Changing a minibinder against cytidine deaminase

The target is cytidine deaminase.

Target sequence: MTAVKHGSKITRPASGSDNMPQHTPTPAQWAALEQAARDAARRAYVPYSRFAVGAAILDAQGQIHPGCNVENASYGLANCAERTAIYSARVLHDLQEIVAVCVYTPTATPTSPCGACRQVLNEFGPGMLVRCICDGSERIDTTLDVLLPHAFGPKNLSDAASST

Starting binder: DDEEEEREQRFFELFLRIFHNEFGVSLHEAAMHARKIVDTMLEMGGPASKYHFHSVDDLREVAREAYEHHFDEHVIEEQLEKYQ

The predicted pose of the binder on its target:
């Protein structure tokens, strides 16, 4: 049978399930991200605030990974939904790169990620698309590099911004 | 009742944004702080409709005093009494 014809370009993109090119998410992928973020919020651990936040990230292979916020009695130890999505996806699915993130908050208007969450997201894709949704009709559509412009210059010691 | 729940949520979101957007507190911390103030409002006076703030500046003052005194319940109560 001719199915054995190795060495052609025909089989390279279809041989694996996870080697998709990086692209802007399709409308179906955004819908899945939004649903995953809303679903993840229902799993949040929020006994102190009762403010359940959900997030979902889309990796470069097209897989969606959910996260929810997890509070702590020591408030500084709480983790945001975006970070829990990243950490679990890294451990469970070998996350390498994020192409988009959706964050859901149970508010009338959307809320962008905090500075710490932006920095953690930045480690995995500074150009990722960011969508923030809420219980109202408004949303934020932006990119991470707009939210967290690069603070690093060239790798020289005269750039003291990294030390202070 | 639904109106009271909407007022409670509106106060929660106002305090949330003051702590998060104006004081620079992380979103999760801001939510916990905002909830503590709103829960104290409900414990002291029942429905949120019993409070009469003249402007968002009154909410900022309550938030600032709570923040500066480490969310001491008596300080929060004292500040909130001003608007009942």
């Amino acid at each position: 049978m001719t199915a054995v014809k190795h060495g052609s370009k025909i089989t390279r993109p279809a041989s694996g399930s996870d080697n998709m090119p990086q692209h802007t998410p399709t409308p179906a992928q955004w819908a899945a991200l939004e649903q995953a973020a809303r679903d993840a919020a229902r799993r949040a651990y929020v006994p102190y605030s009762r403010f359940a936040v959900g997030a979902a990230i889309l990796d470069a292979q097209g897989q969606i990974h959910p996260g929810c916020n997890v509070e702590n009695a020591s408030y500084g130890l709480a983790n945001c939904a975006e970070r829990t999505a990243i950490y679990s996806a890294r451990v469970l699915h070998d996350l390498q790169e994020i192409v988009a993130v959706c964050v859901y908050t149970p508010t009338a208007t959307p809320t962008s990620p905090c500075g710490a969450c932006r920095q953690v997201l930045n480690e995995f894709g500074p150009g990722m698309l960011v969508r923030c949704i809420c219980d109202g009709s408004e949303r934020i559509d932006t990119t991470l590099d707009v939210l967290l412009p690069h603070a690093f210059g060239p790798k020289n010691l005269s750039d003291a911004a990294s030390s202070t | 009742d639904d109106e009271e729940e909407e007022r409670e949520q509106r106060f929660f979101e106002l305090f949330l944004r003051i702590f998060h957007n104006e004081f620079g507190v992380s979103l999760h911390e801001a939510a916990m702080h905002a909830r503590k103030i709103v829960d104290t409002m409900l414990e002291m006076g029942g429905p949120a409709s019993k409070y009469h703030f003249h402007s968002v500046d009154d909410l900022r003052e309550v938030a600032r005093e709570a923040y500066e005194h480490h969310f001491d319940e008596h300080v929060i109560e004292e500040q909130l009494e001003k608007y009942q």

All structures and shifts in binding are computed predictions, and none has been confirmed by measurement.

1. Q: Binder E13 touches target T107 and A108, H33 rests on Y75, and R35 meets S49 and R50. With E13G, H33V and R35N, is predicted binding better or worse than for the parent sequence, the best design so far? A: Far worse, with no reliable pose. Shortening side chains on both helices probably removes support, but no single change can be blamed.

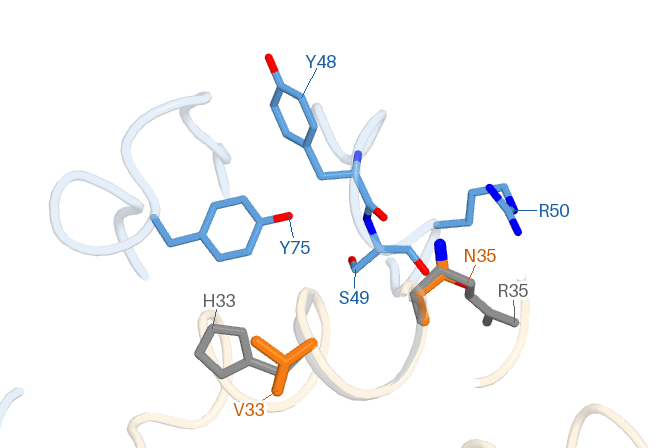
R35N and H33V, overlaid on the earlier pose near target S49, R50 and Y75, with old side chains gray, new ones orange and target residues blue. Dashes in these pictures mark polar contacts in a single prediction; some don't hold up in repeat predictions, and the text doesn't count them.

2. Q: Binder E29 lies against target Y75. Would E29M strengthen binding? A: No, predicted binding stays about the same, and the parent sequence stands. Methionine also touches Y75, suggesting that the contact doesn't need a charge.

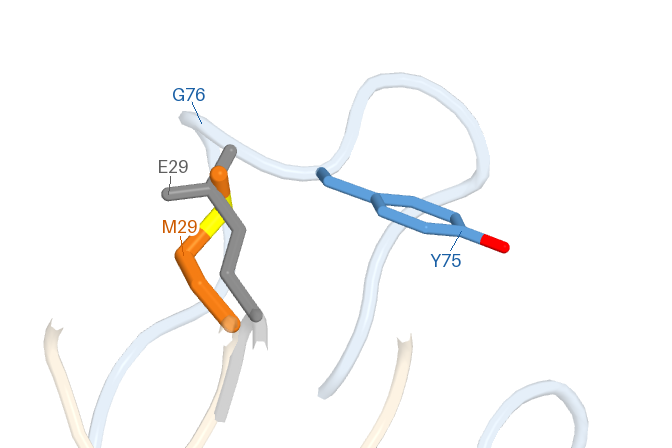
E29M beside target Y75 and G76.

3. Q: Binder F12, in the first helix, leans on target F51. Is the F12N mutant a weaker or stronger partner? A: Weaker, the prediction says, and its pose is uncertain. A small polar amide is probably a poor substitute for an aromatic ring against F51.

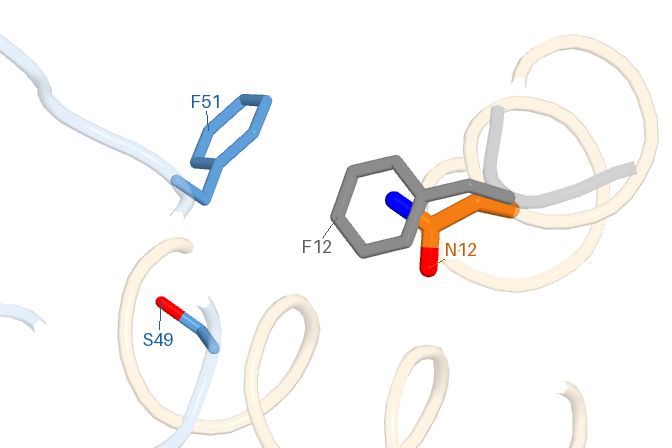
F12N near target S49 and F51.

4. Q: Binder H28, in the second helix, touches target A78. Does H28T bind better or worse? A: Better, as modelled, and it becomes the parent sequence. Threonine contacts target N69, A78, N79 and C80, while binder H20 gains a hydrogen bond to the target's S112 backbone. The smaller side chain may let the helix settle closer.

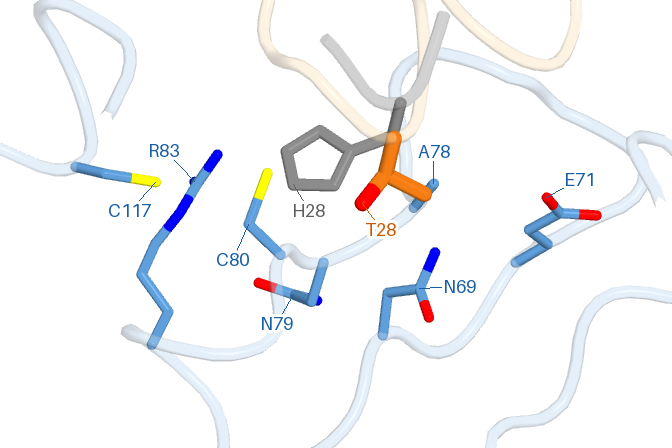
H28T among target N69, A78, N79 and C80.

5. Q: Binder H20 touches target T111 and C114 and bonds to S112, H33 rests on Y75, and the binder's loop residue F71 has no steady contact. Would H20Q, H33M and F71M strengthen binding? A: Yes, predicted binding improves, and all three carry forward. Q20 keeps the S112 bond, M33 stays on Y75, and M71 grazes it. Binder T28 also reaches target E71. The credit can't be divided among the changes.

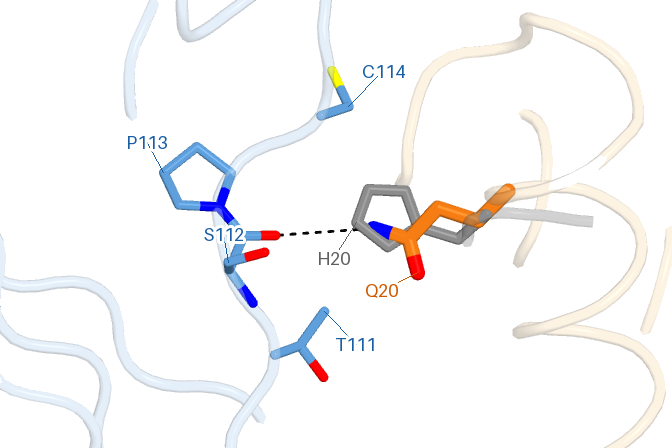
H20Q beside target T111, S112 and C114.

6. Q: Binder T28 now nestles among target N69, E71, A78 and C80. Is T28M a weaker or stronger partner? A: Weaker, by prediction. Methionine loses target E71, and binder Q20 loses its S112 bond. Like the earlier histidine, methionine may be too large for close seating.

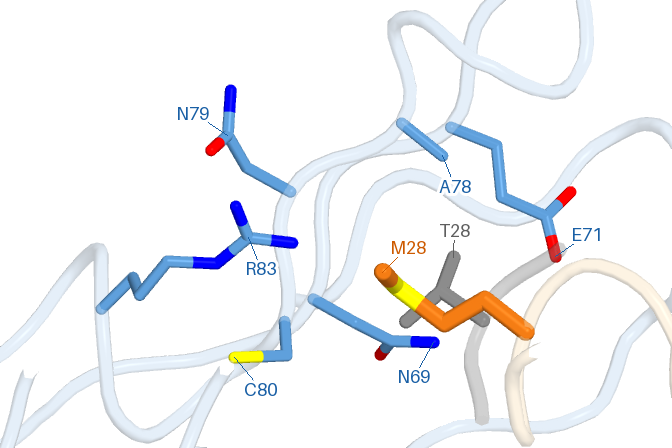
T28M among target N69, E71, A78 and C80.

7. Q: Binder S26, in a loop, skims target C80, R83 and C114, T28 sits by N69 and C80, and M32 lies across Y48, E71 and Y75. Does a mutant with S26Y, T28F and M32Y hold the target more or less tightly? A: Much less tightly; predicted binding drops steeply. Y26 reaches target C114 and A116, and Y32 bonds to the N72 backbone, but F28 touches only Y75 and A78. The added rings may collectively crowd the interface.

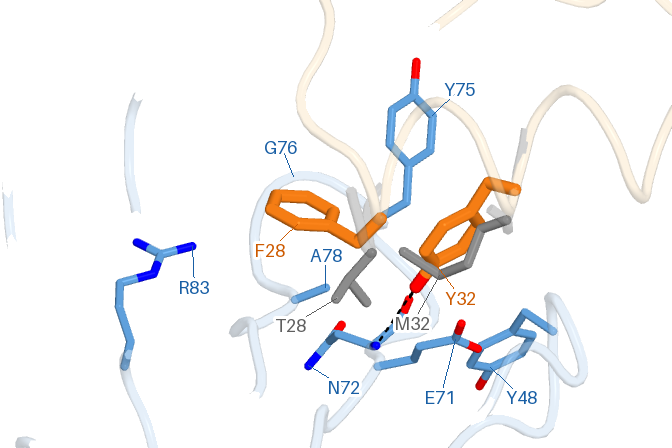
M32Y and T28F near target Y48, N72, Y75 and A78.

8. Q: Binder L27 touches target F51 and T111, beside the lightly engaged binder S26, while M32 covers Y48, E71 and Y75. Would S26F, L27K and M32I strengthen binding? A: No, it is expected to weaken greatly. F26 reaches target C114 and A116, K27 trades T111 for a salt bridge with E82, and I32 keeps methionine's partners. Binder T28 loses target E71, and M33 loses Y75. Burying lysine's charge could be costly, though this mutant doesn't isolate it.

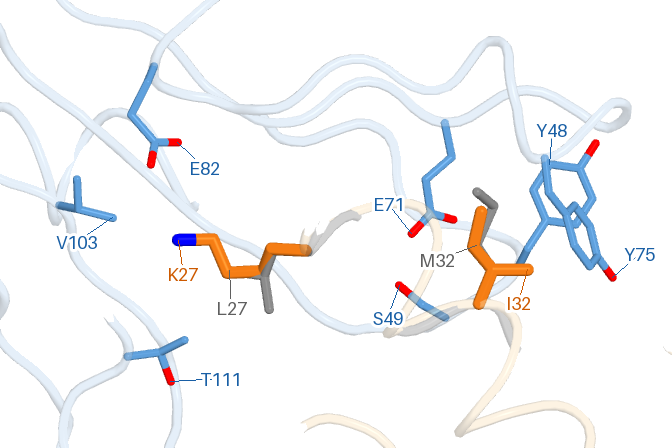
L27K and M32I near target Y48, Y75, E82 and T111.

9. Q: Binder L27 sits against target F51 and T111. Is L27Q a weaker or stronger partner? A: Stronger, it appears from the model, and this is the new parent sequence. Glutamine keeps F51 and hydrogen-bonds to T111, which binder R17 releases. It probably suits a spot where a greasy ring neighbors a hydroxyl.

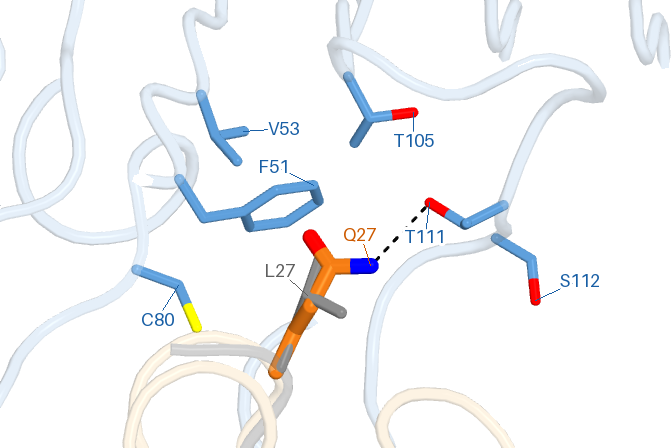
L27Q beside target F51 and T111.

10. Q: Binder M32 spans target Y48, E71 and Y75. Does M32R bind better or worse? A: Worse, as computed. Arginine bonds to the target's N72 and A73 backbone but leaves E71, and binder T28 loses N69 and C80. The new bonds apparently don't repay the disturbed packing.

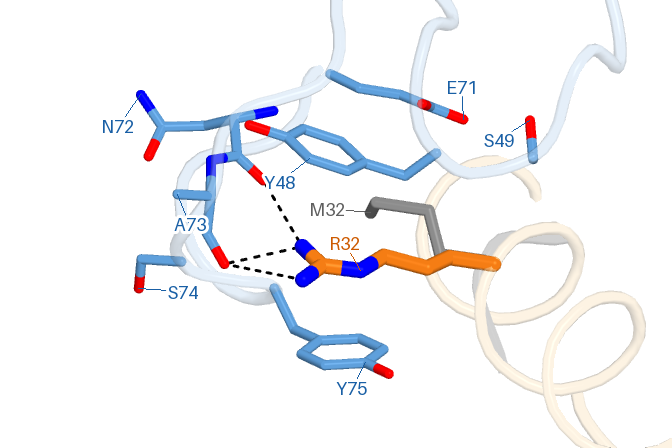
M32R among target Y48, N72, A73 and Y75.

11. Q: Binder L16, in the first helix, presses on target F51. Would L16Y strengthen binding? A: No, predicted binding falls sharply. Tyrosine touches F51 and T111, but binder E13 loses its A108 bond, Q20 leaves C114, and Q27 leaves F51. The bulkier ring likely displaces its neighbors.

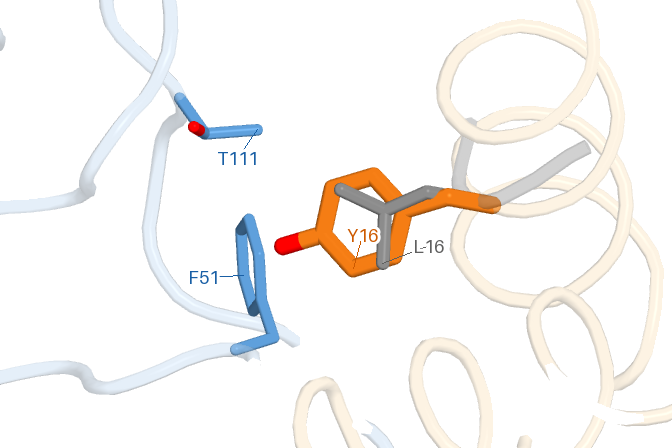
L16Y against target F51 and T111.

12. Q: Binder Q20 bonds to target S112, Q27 bonds to T111, and A31 faces F51. Is a mutant with Q20V, Q27I and A31N a weaker or stronger partner? A: Much weaker in the prediction, with no trustworthy pose. Valine and isoleucine side chains can't hydrogen-bond, and asparagine puts polar bulk beside F51. Any of these could contribute.

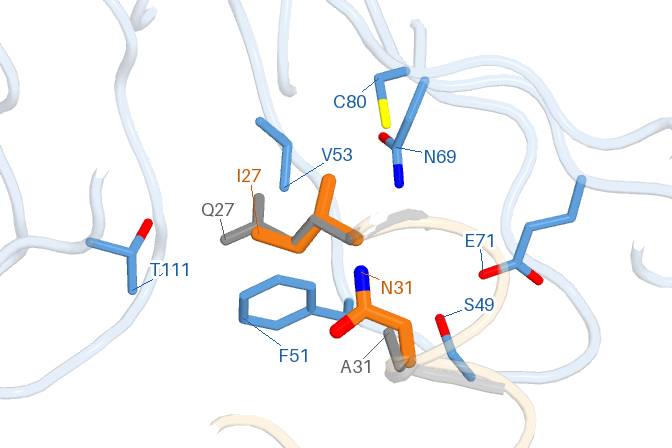
Q27I and A31N, overlaid on the earlier pose near target F51 and T111.

13. Q: Binder Q20 touches target C114 and bonds to the S112 backbone. Does Q20N bind better or worse? A: Worse, according to the model. Asparagine only brushes those residues. It has the same amide on a chain one carbon shorter, so reach seems to matter.

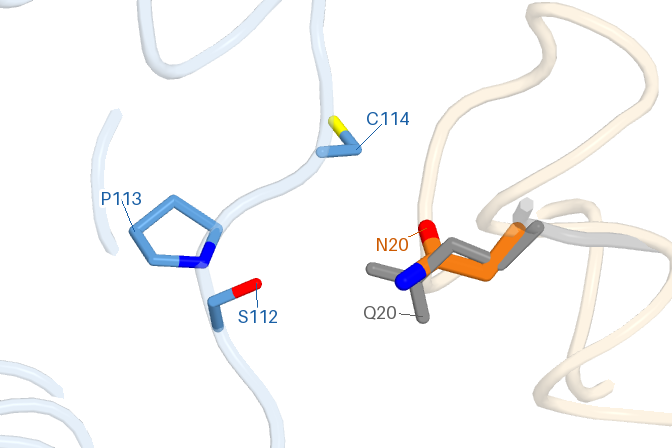
Q20N near target S112 and C114.

14. Q: Binder E13 rests on target T107 and bonds to the A108 backbone. Would E13Q strengthen binding? A: No, it is predicted to weaken instead. Glutamine keeps T107 but loses the bond, and binder R17 loses its bonds to target T109. The carboxylate may both accept a backbone hydrogen bond and position R17, one helical turn away.

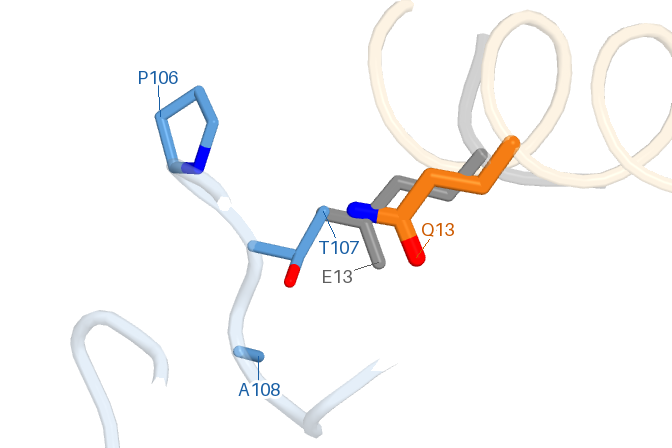
E13Q beside target P106, T107 and A108.

15. Q: Binder E4 has no steady contact, R17 bonds to target T109, and Q27 meets F51 and T111. Do E4D, R17H and Q27L make a weaker or stronger partner? A: Weaker, as modelled. Neither D4 nor H17 holds the target, and L27 touches F51 and T111 without bonding. Leucine already trailed glutamine here, so the cost of R17H itself is unclear.

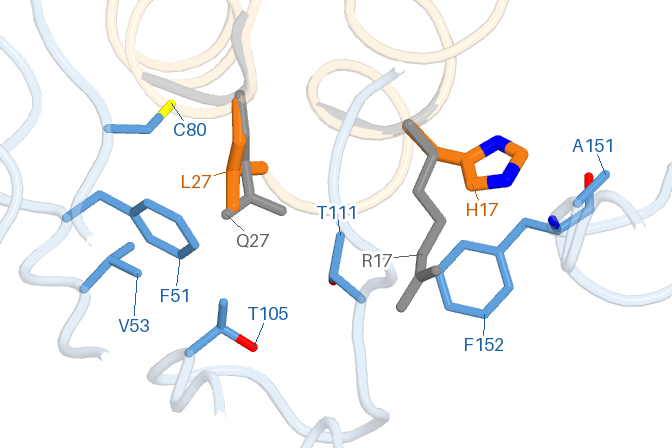
Q27L and R17H near target F51 and T111, with the old binder overlaid on the new pose.

16. Q: Binder Q27 lies against target F51 and bonds to T111. Does Q27A bind better or worse? A: Worse; predicted binding drops. Alanine touches target C114 instead, and binder R17 regains its T111 bond. A methyl group is probably too short to replace glutamine's packing, and it cannot hydrogen-bond.

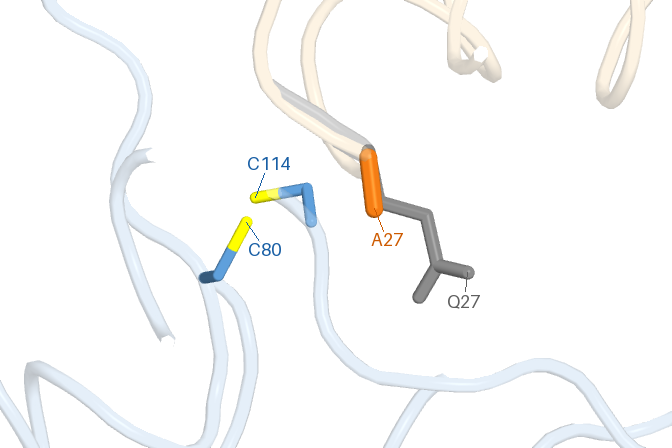
Q27A near target C80 and C114, with the old binder overlaid on the new pose.

The best design is mutant 9, carrying H20Q, L27Q, H28T, H33M and F71M. It has a confidently modelled interface and is predicted to bind far better than the starting binder.

Final binder: DDEEEEREQRFFELFLRIFQNEFGVSQTEAAMMARKIVDTMLEMGGPASKYHFHSVDDLREVAREAYEHHMDEHVIEEQLEKYQ

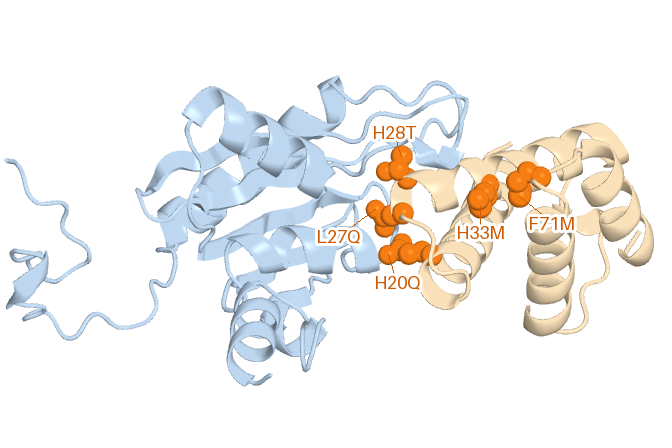
The final complex, with the target pale blue, the binder pale orange and side chains that differ from the start as orange spheres.

So what does this target want? The predictions favor surrounding target F51 with binder F12, L16, A31 and Q27, avoiding a small polar residue at 12 or a tyrosine at 16. Along the target's loop from T107 to C114, they favor hydrogen-bonding side chains with enough reach: glutamate at 13, glutamine at 20 and 27, and probably arginine at 17.

On the binder's second helix, they favor a compact threonine at 28 and a flexible, uncharged methionine at 32, the latter against target Y48 and Y75. Position 29 accepts glutamate or methionine. Binder M33 also rests on target Y75, R35 bonds to S49, and D39 forms a salt bridge with R50, though none is tested alone. Avoid extra bulk at 16, 28 and 32, where larger side chains come with lost contacts nearby and weaker predicted binding.